The target is a DUF2383 domain-containing protein from Halomonas.

Target sequence: MTVDEHQRVIDELQAVLDDTRSTMERFEATGMDEQMPEDYEKLLVILDDAVTQQRGQVMAMLDQA

Starting antibody Fv, numbered sequentially along each chain: VH: EVQLVQSGAEVKKPGSSVKVSCKASGYGSRYYPIHWVRQAPGQGLEWIGEINPLDLELKYNQKFKDRATLTVDKSTSTAYMELSSLRSEDTAVYYCARSHGITISKHFAVWGQGTLVTVSS VL: DIQMTQSPSSVSASVGDRVTITCKASQSVGDDLAWYQQKPGKSPKLLIYKGSILASGVPSRFSDSGSGTDFTLTISSLQPEDFATYFCQQVLSYPFTFGGGTKVEIK

The predicted pose of the binder on its target:
């Protein structure tokens, strides 16, 4: 992949991260993290996977310097 | 800007199977469940099921549970719906759909263009 | 399964008319209701979700009221591009069921 292709994936993953964190904040503010714990856990899984994938993209992009 | 692009129309005989594909644009699409909905000609909409591509969790409408199979290929961001033991009443446009963002609401903000499946002798 | 009953099945109206479409659920769906517009040969388009929130790019002449079992979609001043079929959908409980549709036709 080119540097530009890595950067595009990094940006798309950032959008997922921002959306996921915003949704988690709404859950916590409304008590849905306690009322819907399985859905909250799915948000945590998304967050962890997206961070891991983004970190991998950054490392791969830097190796092409 | 997310797009769902489906495979082309199919003509099938009764008793056979059909497999419809739905390719999602963008790397982030791998985090969103894909739903399948059908519409017989001149009729309403019927939900078939959903698949979550991250953990492969499945939900089926009980009406289709024995004949429908939902799968996903994470590497290509492509979801598949296979319907077996086809009958004439399965003639319909089959849609894939998903939400716009990460939400717990299952509203369908993005739809594929639809795939006509015709079942005839 | 939660049954969704739409009425009327069709309505004839003129440009500028106020149009109302009702959707009744066989049991409470809270606010977990969406409305879609579908033109012939096209995919459905989301109009309203969570019982009241307009989807991005949807004109303000579209609105929803109600909660629980009774919901109403209103088009305050019908425009030529609004002639279409409209569907409600509950998304509280599997299987997610749709209403039978309401066709809005030119008078």
């Amino acid at each position: 992949m080119t540097v530009d292709e890595h950067q595009r994936v990094i940006d798309e993953l950032q959008a997922v991260l921002d959306d996921t964190r915003s949704t988690m904040e709404r859950f916590e503010a409304t008590g849905m993290d306690e009322q819907m714990p399985e859905d909250y856990e799915k948000l945590l899984v998304i967050l962890d996977d997206a961070v891991t994938q983004q970190r991998g993209q950054v490392m791969a992009m830097l190796d092409q310097a | 800007e997310v797009q769902l692009v489906q495979s082309g129309a199919e003509v099938k005989k009764p008793g056979s199977s059909v497999k419809v594909s739905c390719k999602a644009s963008g790397y982030g699409s791998r985090y969103y469940p894909i739903h399948w909905v059908r519409q017989a000609p001149g009729q309403g909409l019927e939900w078939i099921g959903e698949i979550n591509p991250l953990d492969l969790e499945l939900k089926y409408n009980q009406k289709f549970k024995d004949r429908a199979t939902l799968t996903v290929d994470k590497s290509t961001s492509t979801a598949y719906m296979e319907l077996s033991s086809l009958r004439s009443e399965d003639t319909a446009v089959y849609y894939c759909a998903r939400s716009h963002g990460i939400t717990i609401s299952k509203h369908f903000a993005v739809w594929g263009q639809g795939t006509l499946v015709t079942v005839s002798s | 399964d939660i049954q969704m009953t739409q009425s009327p099945s069709s309505v004839s109206a003129s440009v500028g008319d106020r149009v109302t479409i009702t959707c009744k659920a066989s049991q409470s769906v809270g606010d977990d209701l969406a409305w879609y517009q579908q033109k012939p040969g096209k995919s459905p388009k989301l109009l309203i979700y969570k019982g009241s929130i307009l989807a991005s790019g949807v004109p303000s002449r579209f609105s929803d009221s109600g909660s629980g079992t009774d919901f109403t979609l209103t088009i305050s001043s019908l425009q030529p591009e609004d002639f279409a079929t409209y569907f409600c959908q509950q998304v509280l409980s599997y299987p997610f069921t749709f209403g039978g549709g309401t066709k809005v036709e030119i008078k």

All structures here, and all gains, losses and ties in binding, are computed rather than measured.

The first candidate combines heavy-chain G26P, I102T and I104T, and the predicted effect on binding is a large reduction from the starting design. Originally, heavy-chain Gly26 grazes target Glu12, Ile102 lies against target Asp19 and Ile46 with a backbone hydrogen bond to Thr23, and Ile104 rests on target Phe27. The candidate has no reliable pose. Smaller, polar threonines may cover the hydrophobic residues poorly, though the proline could also be responsible.

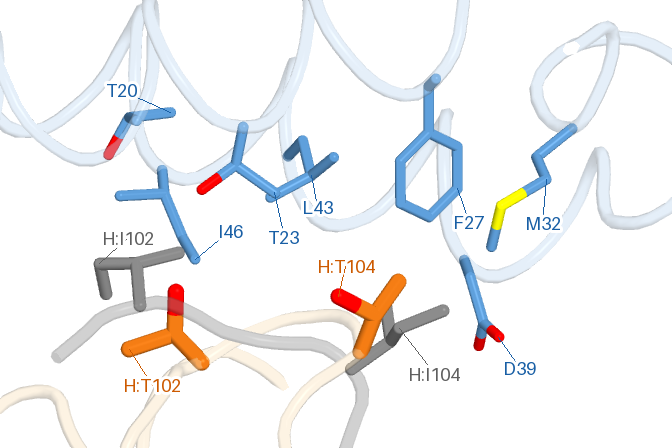
Heavy-chain I102T and I104T are overlaid on the earlier pose, with old side chains gray, new ones orange and target residues, including Thr23, Phe27 and Ile46, blue. Each close-up shows one of several predicted models, with close polar atoms joined by dashes; only those that persist from model to model count as bonds in the text.

In simulations of the complex, heavy-chain I102P alone binds far less favorably than the starting design. No dependable pose emerges. Proline restricts the backbone and lacks an amide hydrogen, so it may disrupt the hydrogen bond that this part of CDR-H3 makes to target Thr23.

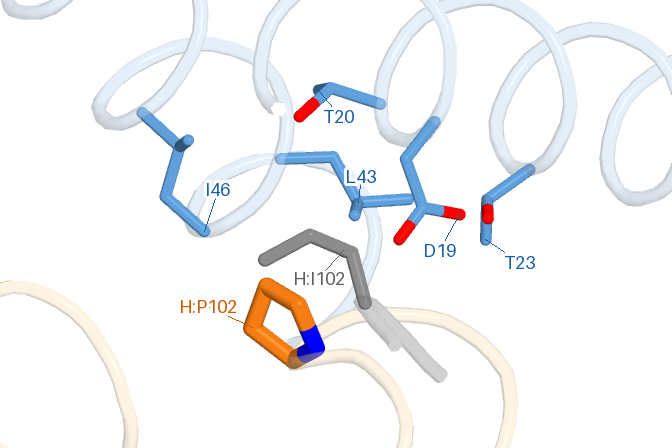
Heavy-chain I102P is overlaid on the earlier pose beside target Asp19, Thr23 and Ile46.

The predicted affinity conferred by heavy-chain R30T, Y31F and I104L trails far behind that of the starting design, which remains the incumbent. Heavy-chain Arg30 has no stable partner, but Tyr31 nestles among target Leu13, Val16, Ile46 and Ala50 and hydrogen-bonds to Asp49. Phenylalanine cannot make that bond, a plausible cost, although the candidate cannot be placed reliably and the changes are not separated.

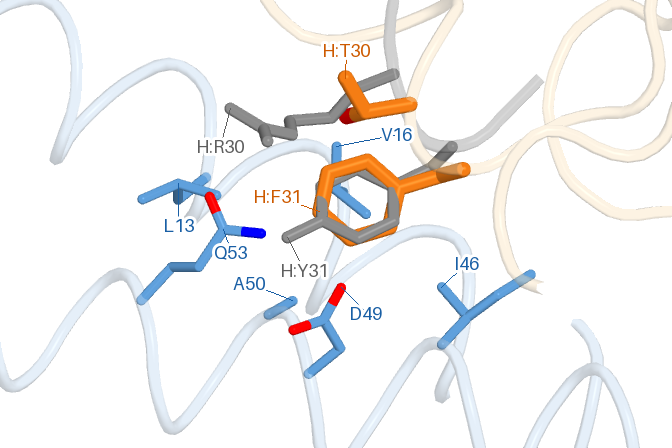
Heavy-chain Y31F and R30T appear with target Leu13, Val16, Ile46 and Asp49.

If the binder takes on heavy-chain G26D, its engagement with the target is predicted to be enhanced. Where glycine only brushes target Glu12, aspartate packs against it. Both side chains are acidic, so charge does not explain the gain; added contact or a less flexible CDR-H1 might. G26D is carried forward.

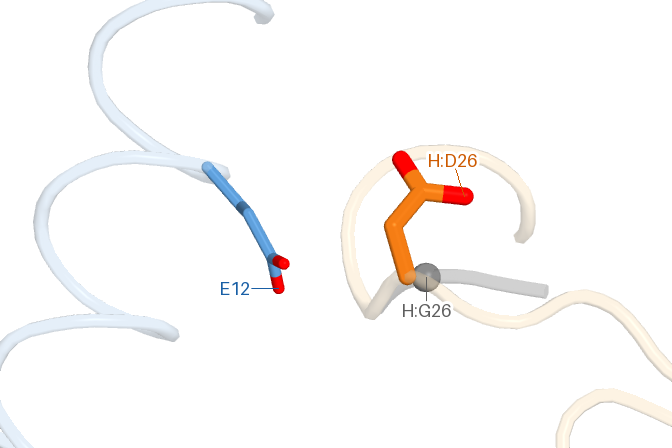
Heavy-chain G26D is shown beside target Glu12.

Binding-wise, the candidate with heavy-chain G28F, L54S and E57D is predicted to be severely impaired. In the incumbent, Gly28 skims target Glu12 and Val16, Leu54 covers target Ile46, and Glu57 forms a salt bridge with target Lys42. With no trustworthy pose, the causes are conjecture: phenylalanine may crowd the helix, serine may give up hydrophobic contact, and the shorter aspartate may fall short of the lysine.

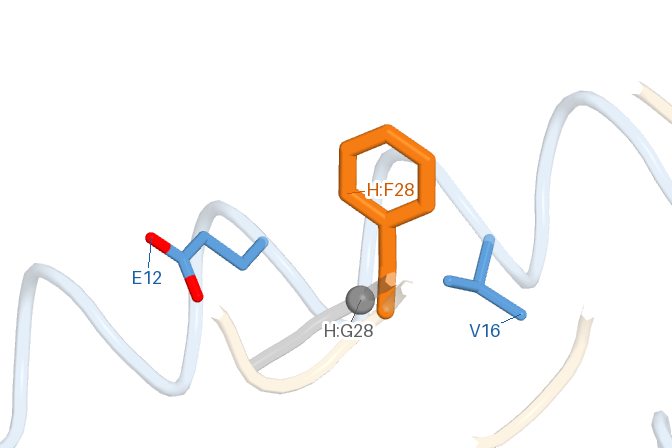
Heavy-chain G28F appears with target Glu12 and Val16.

The computed effect of heavy-chain D26N, Y27F and I102Y on binding, judged against the incumbent, is a reduction. Asn26 still meets target Glu12. Heavy-chain Phe27 keeps the tyrosine's contacts with target Val9, Glu12 and Leu13, but touches Gln53 without hydrogen-bonding to it. Tyr102 retains target Thr23 and Ile46, reaches Leu43 and bonds to Asp19 through its own backbone, while heavy-chain Tyr32 picks up target Val16. The lost hydroxyl at position 27 may outweigh these additions, but no candidate isolates it.

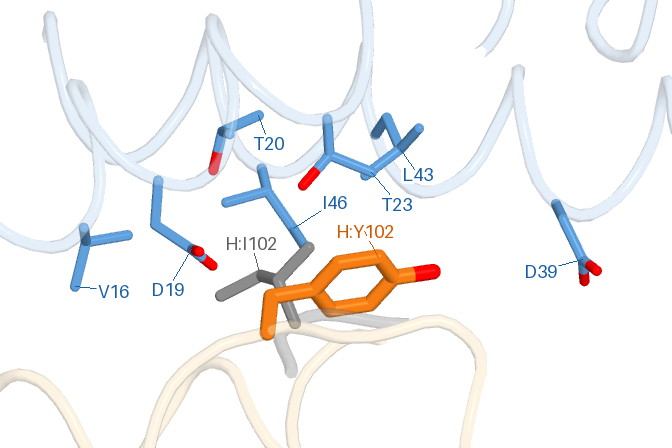
Heavy-chain I102Y is shown among target Asp19, Thr23, Leu43 and Ile46.

In simulations, heavy-chain T103W binds about as favorably as the incumbent. Threonine at this CDR-H3 position contacts target Leu43, whereas tryptophan also spreads over Phe27, Met36 and Asp39. There is evidently room for a large ring, but wider coverage brings no clear benefit, and the change is not kept.

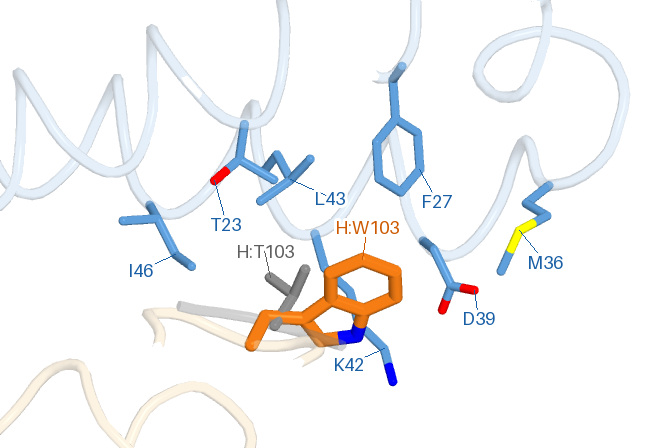
Heavy-chain T103W appears with target Phe27, Met36, Asp39 and Leu43.

The modelled affinity with heavy-chain D26R, Y32W and I104L falls far below the incumbent's. Arg26 leaves target Glu12, despite their opposite charges, and only grazes Met1 and Val9. Trp32 trades the tyrosine's hydrogen bond to target Asp19 for a glancing contact with Val16. These losses seem to dominate, even though Leu104 keeps target Phe27 and adds Arg26, and heavy-chain Arg30 gains a salt bridge to target Asp49.

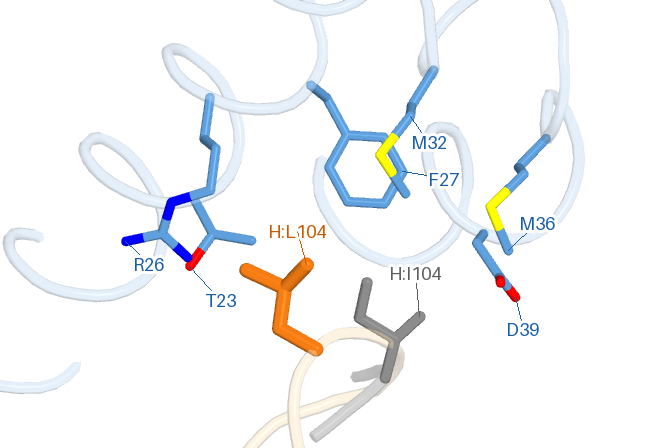
Heavy-chain I104L is shown near target Arg26 and Phe27.

With heavy-chain D55Y, engagement with the target is expected to be impaired. The incumbent's Asp55, in CDR-H2, scarcely reaches target Lys42. The candidate adopts a different pose, in which the tyrosine lies against target Arg21 and hydrogen-bonds to it. The loss may therefore reflect the whole rearranged interface more than this side chain's local fit.

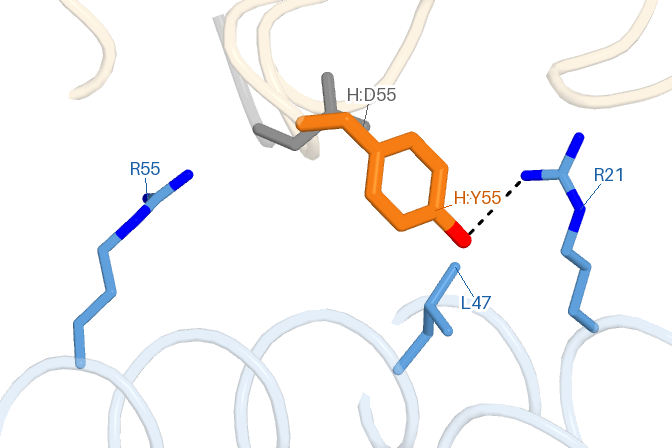
Heavy-chain D55Y appears near target Arg21, Leu47 and Arg55, with the old binder overlaid on the new pose.

Heavy-chain I102P, now made alongside Asp26, leaves predicted binding essentially unchanged. Proline keeps target Ile46 and exchanges Asp19 and Thr23 for Leu43, while heavy-chain Ile104 gains target Met36. Unlike the starting design, this incumbent has no backbone hydrogen bond from Ile102 to target Thr23, which may be why the same change is now tolerated. Isoleucine stays.

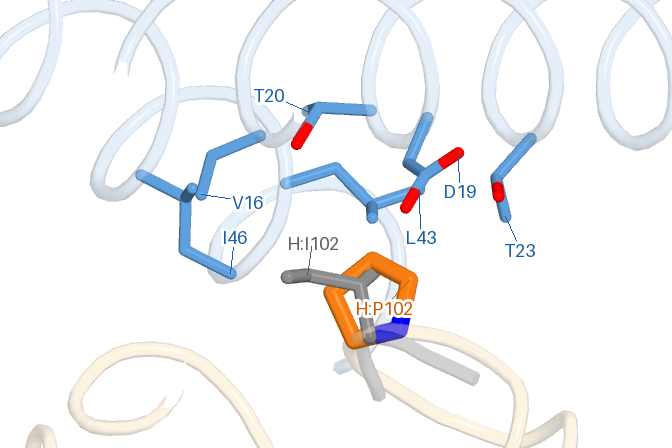
Heavy-chain I102P is shown with target Asp19, Thr23, Leu43 and Ile46.

The predicted effect of heavy-chain S105K on binding is roughly neutral. Ser105 has no lasting contact with the target. Lysine forms salt bridges with target Asp33 and Glu34 and a backbone hydrogen bond to Glu28, but in a different pose, so these are not simple additions to the existing interface. The incumbent stands.

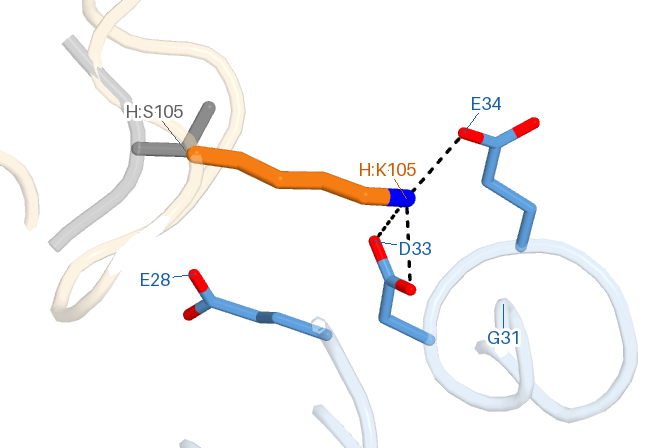
Heavy-chain S105K appears near target Glu28, Asp33 and Glu34, with the old binder overlaid on the new pose.

In the simulated complex, heavy-chain Y27T binds much less favorably than the incumbent. Tyr27 lays its ring over target Val9 and Leu13, hydrogen-bonds to Gln53 and holds Glu12 through its backbone. Threonine also has a hydroxyl but is probably too short to span this patch, and the candidate finds no convincing pose.

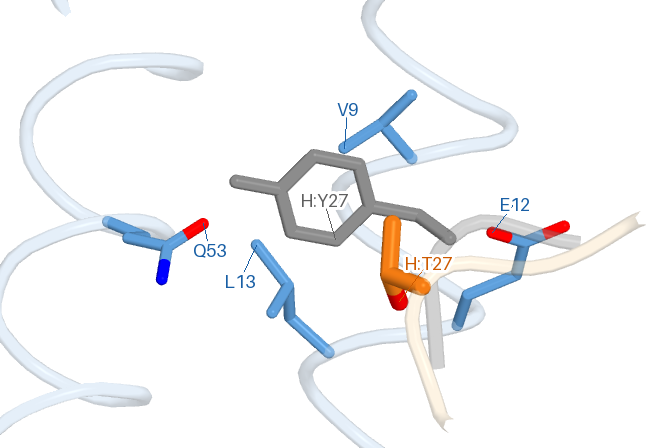
Heavy-chain Y27T is shown with target Val9, Glu12, Leu13 and Gln53.

The predicted affinity conferred by heavy-chain L54F, D55Y and I104D exceeds that of the incumbent. Phe54 extends the leucine's contact with target Ile46 to Val45 and Asp49. Tyr55 lies along target Lys42, Val45 and Ile46 and hydrogen-bonds to the Lys42 backbone. Asp104 stays against target Phe27 and adds a salt bridge with Arg26. Aromatic cover of the helix and charge pairing could both contribute. Since D55Y alone is unfavorable, its effect appears to depend on its companions. All three changes are carried forward.

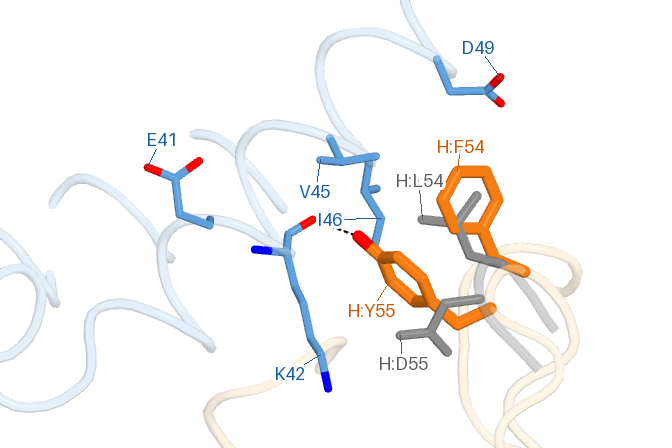
Heavy-chain L54F and D55Y appear with target Lys42, Val45, Ile46 and Asp49.

If this new incumbent takes on heavy-chain Y31F, its engagement is expected to weaken. The ring still sits among target Leu13, Val16, Ile46 and Ala50, but both the packing and the hydrogen bond with Asp49 disappear. Because only the hydroxyl is removed, that polar link is the likely reason, and Tyr31 stays.

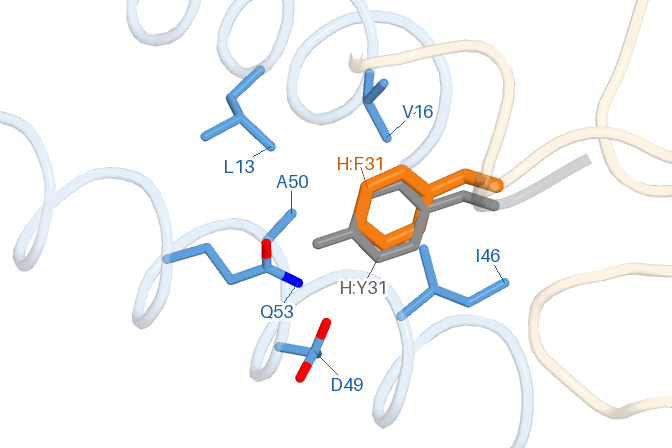
Heavy-chain Y31F is shown among target Leu13, Val16, Ile46, Asp49 and Ala50.

In computed binding, the heavy-chain T103Y candidate is improved. Tyrosine gives up the threonine's contact with target Leu43, settles against Thr23, Phe27 and Asp39, and hydrogen-bonds to Asp39. Neighboring heavy-chain Ile102 also gains packing and a backbone hydrogen bond with target Asp19. Tryptophan reaches much the same patch without benefit, which suggests that the bond to Asp39 matters more than bulk, although the two changes are made on different incumbents. T103Y is kept.

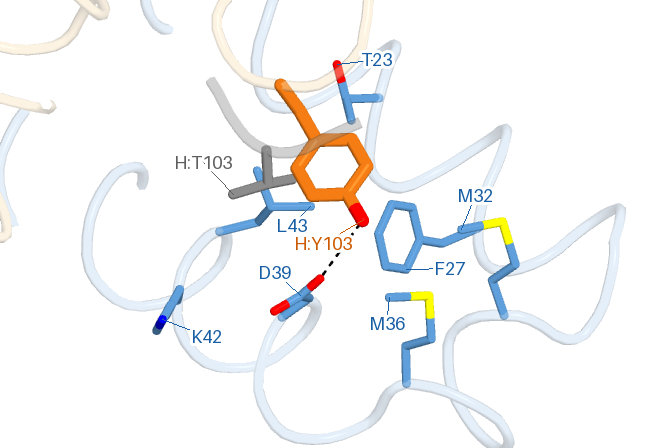
Heavy-chain T103Y appears with target Thr23, Phe27, Asp39 and Leu43.

The best design overall carries heavy-chain G26D, L54F, D55Y, T103Y and I104D, with the light-chain sequence untouched. It is predicted to bind far better than the start, and its interface is modelled with confidence.

Final sequence: VH: EVQLVQSGAEVKKPGSSVKVSCKASDYGSRYYPIHWVRQAPGQGLEWIGEINPFYLELKYNQKFKDRATLTVDKSTSTAYMELSSLRSEDTAVYYCARSHGIYDSKHFAVWGQGTLVTVSS VL: DIQMTQSPSSVSASVGDRVTITCKASQSVGDDLAWYQQKPGKSPKLLIYKGSILASGVPSRFSDSGSGTDFTLTISSLQPEDFATYFCQQVLSYPFTFGGGTKVEIK

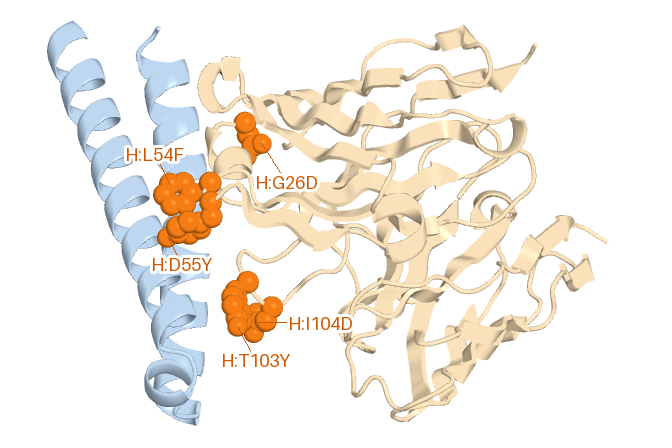
The whole final complex shows the target in pale blue and the binder in pale orange, with side chains that differ from the start as orange spheres.

The predictions favor heavy-chain aromatic rings that lie on this target's helices and also reach a polar partner. Tyr27 covers target Val9 and Leu13 while bonding to Gln53, Tyr31 covers target Leu13, Val16 and Ile46 while bonding to Asp49, and Tyr103 covers target Phe27 while bonding to Asp39. Single changes support each of these, as well as Asp26 against target Glu12.

Heavy-chain Phe54 and Tyr55 over target Val45 and Ile46, and Asp104 opposite target Arg26, are favored as a set. Heavy-chain Tyr32 bonds to target Asp19 and Glu57 pairs with target Lys42, though neither is tested alone. Heavy-chain Ile102 supplies hydrophobic contact with target Ile46 and a backbone bond to Asp19.

The predictions argue against shrinking heavy-chain Tyr27, removing the hydroxyl of Tyr31, or placing proline at 102 when its backbone is hydrogen-bonded to the target. They show no reward for bulk alone at 103, or for new contacts that come with a different pose.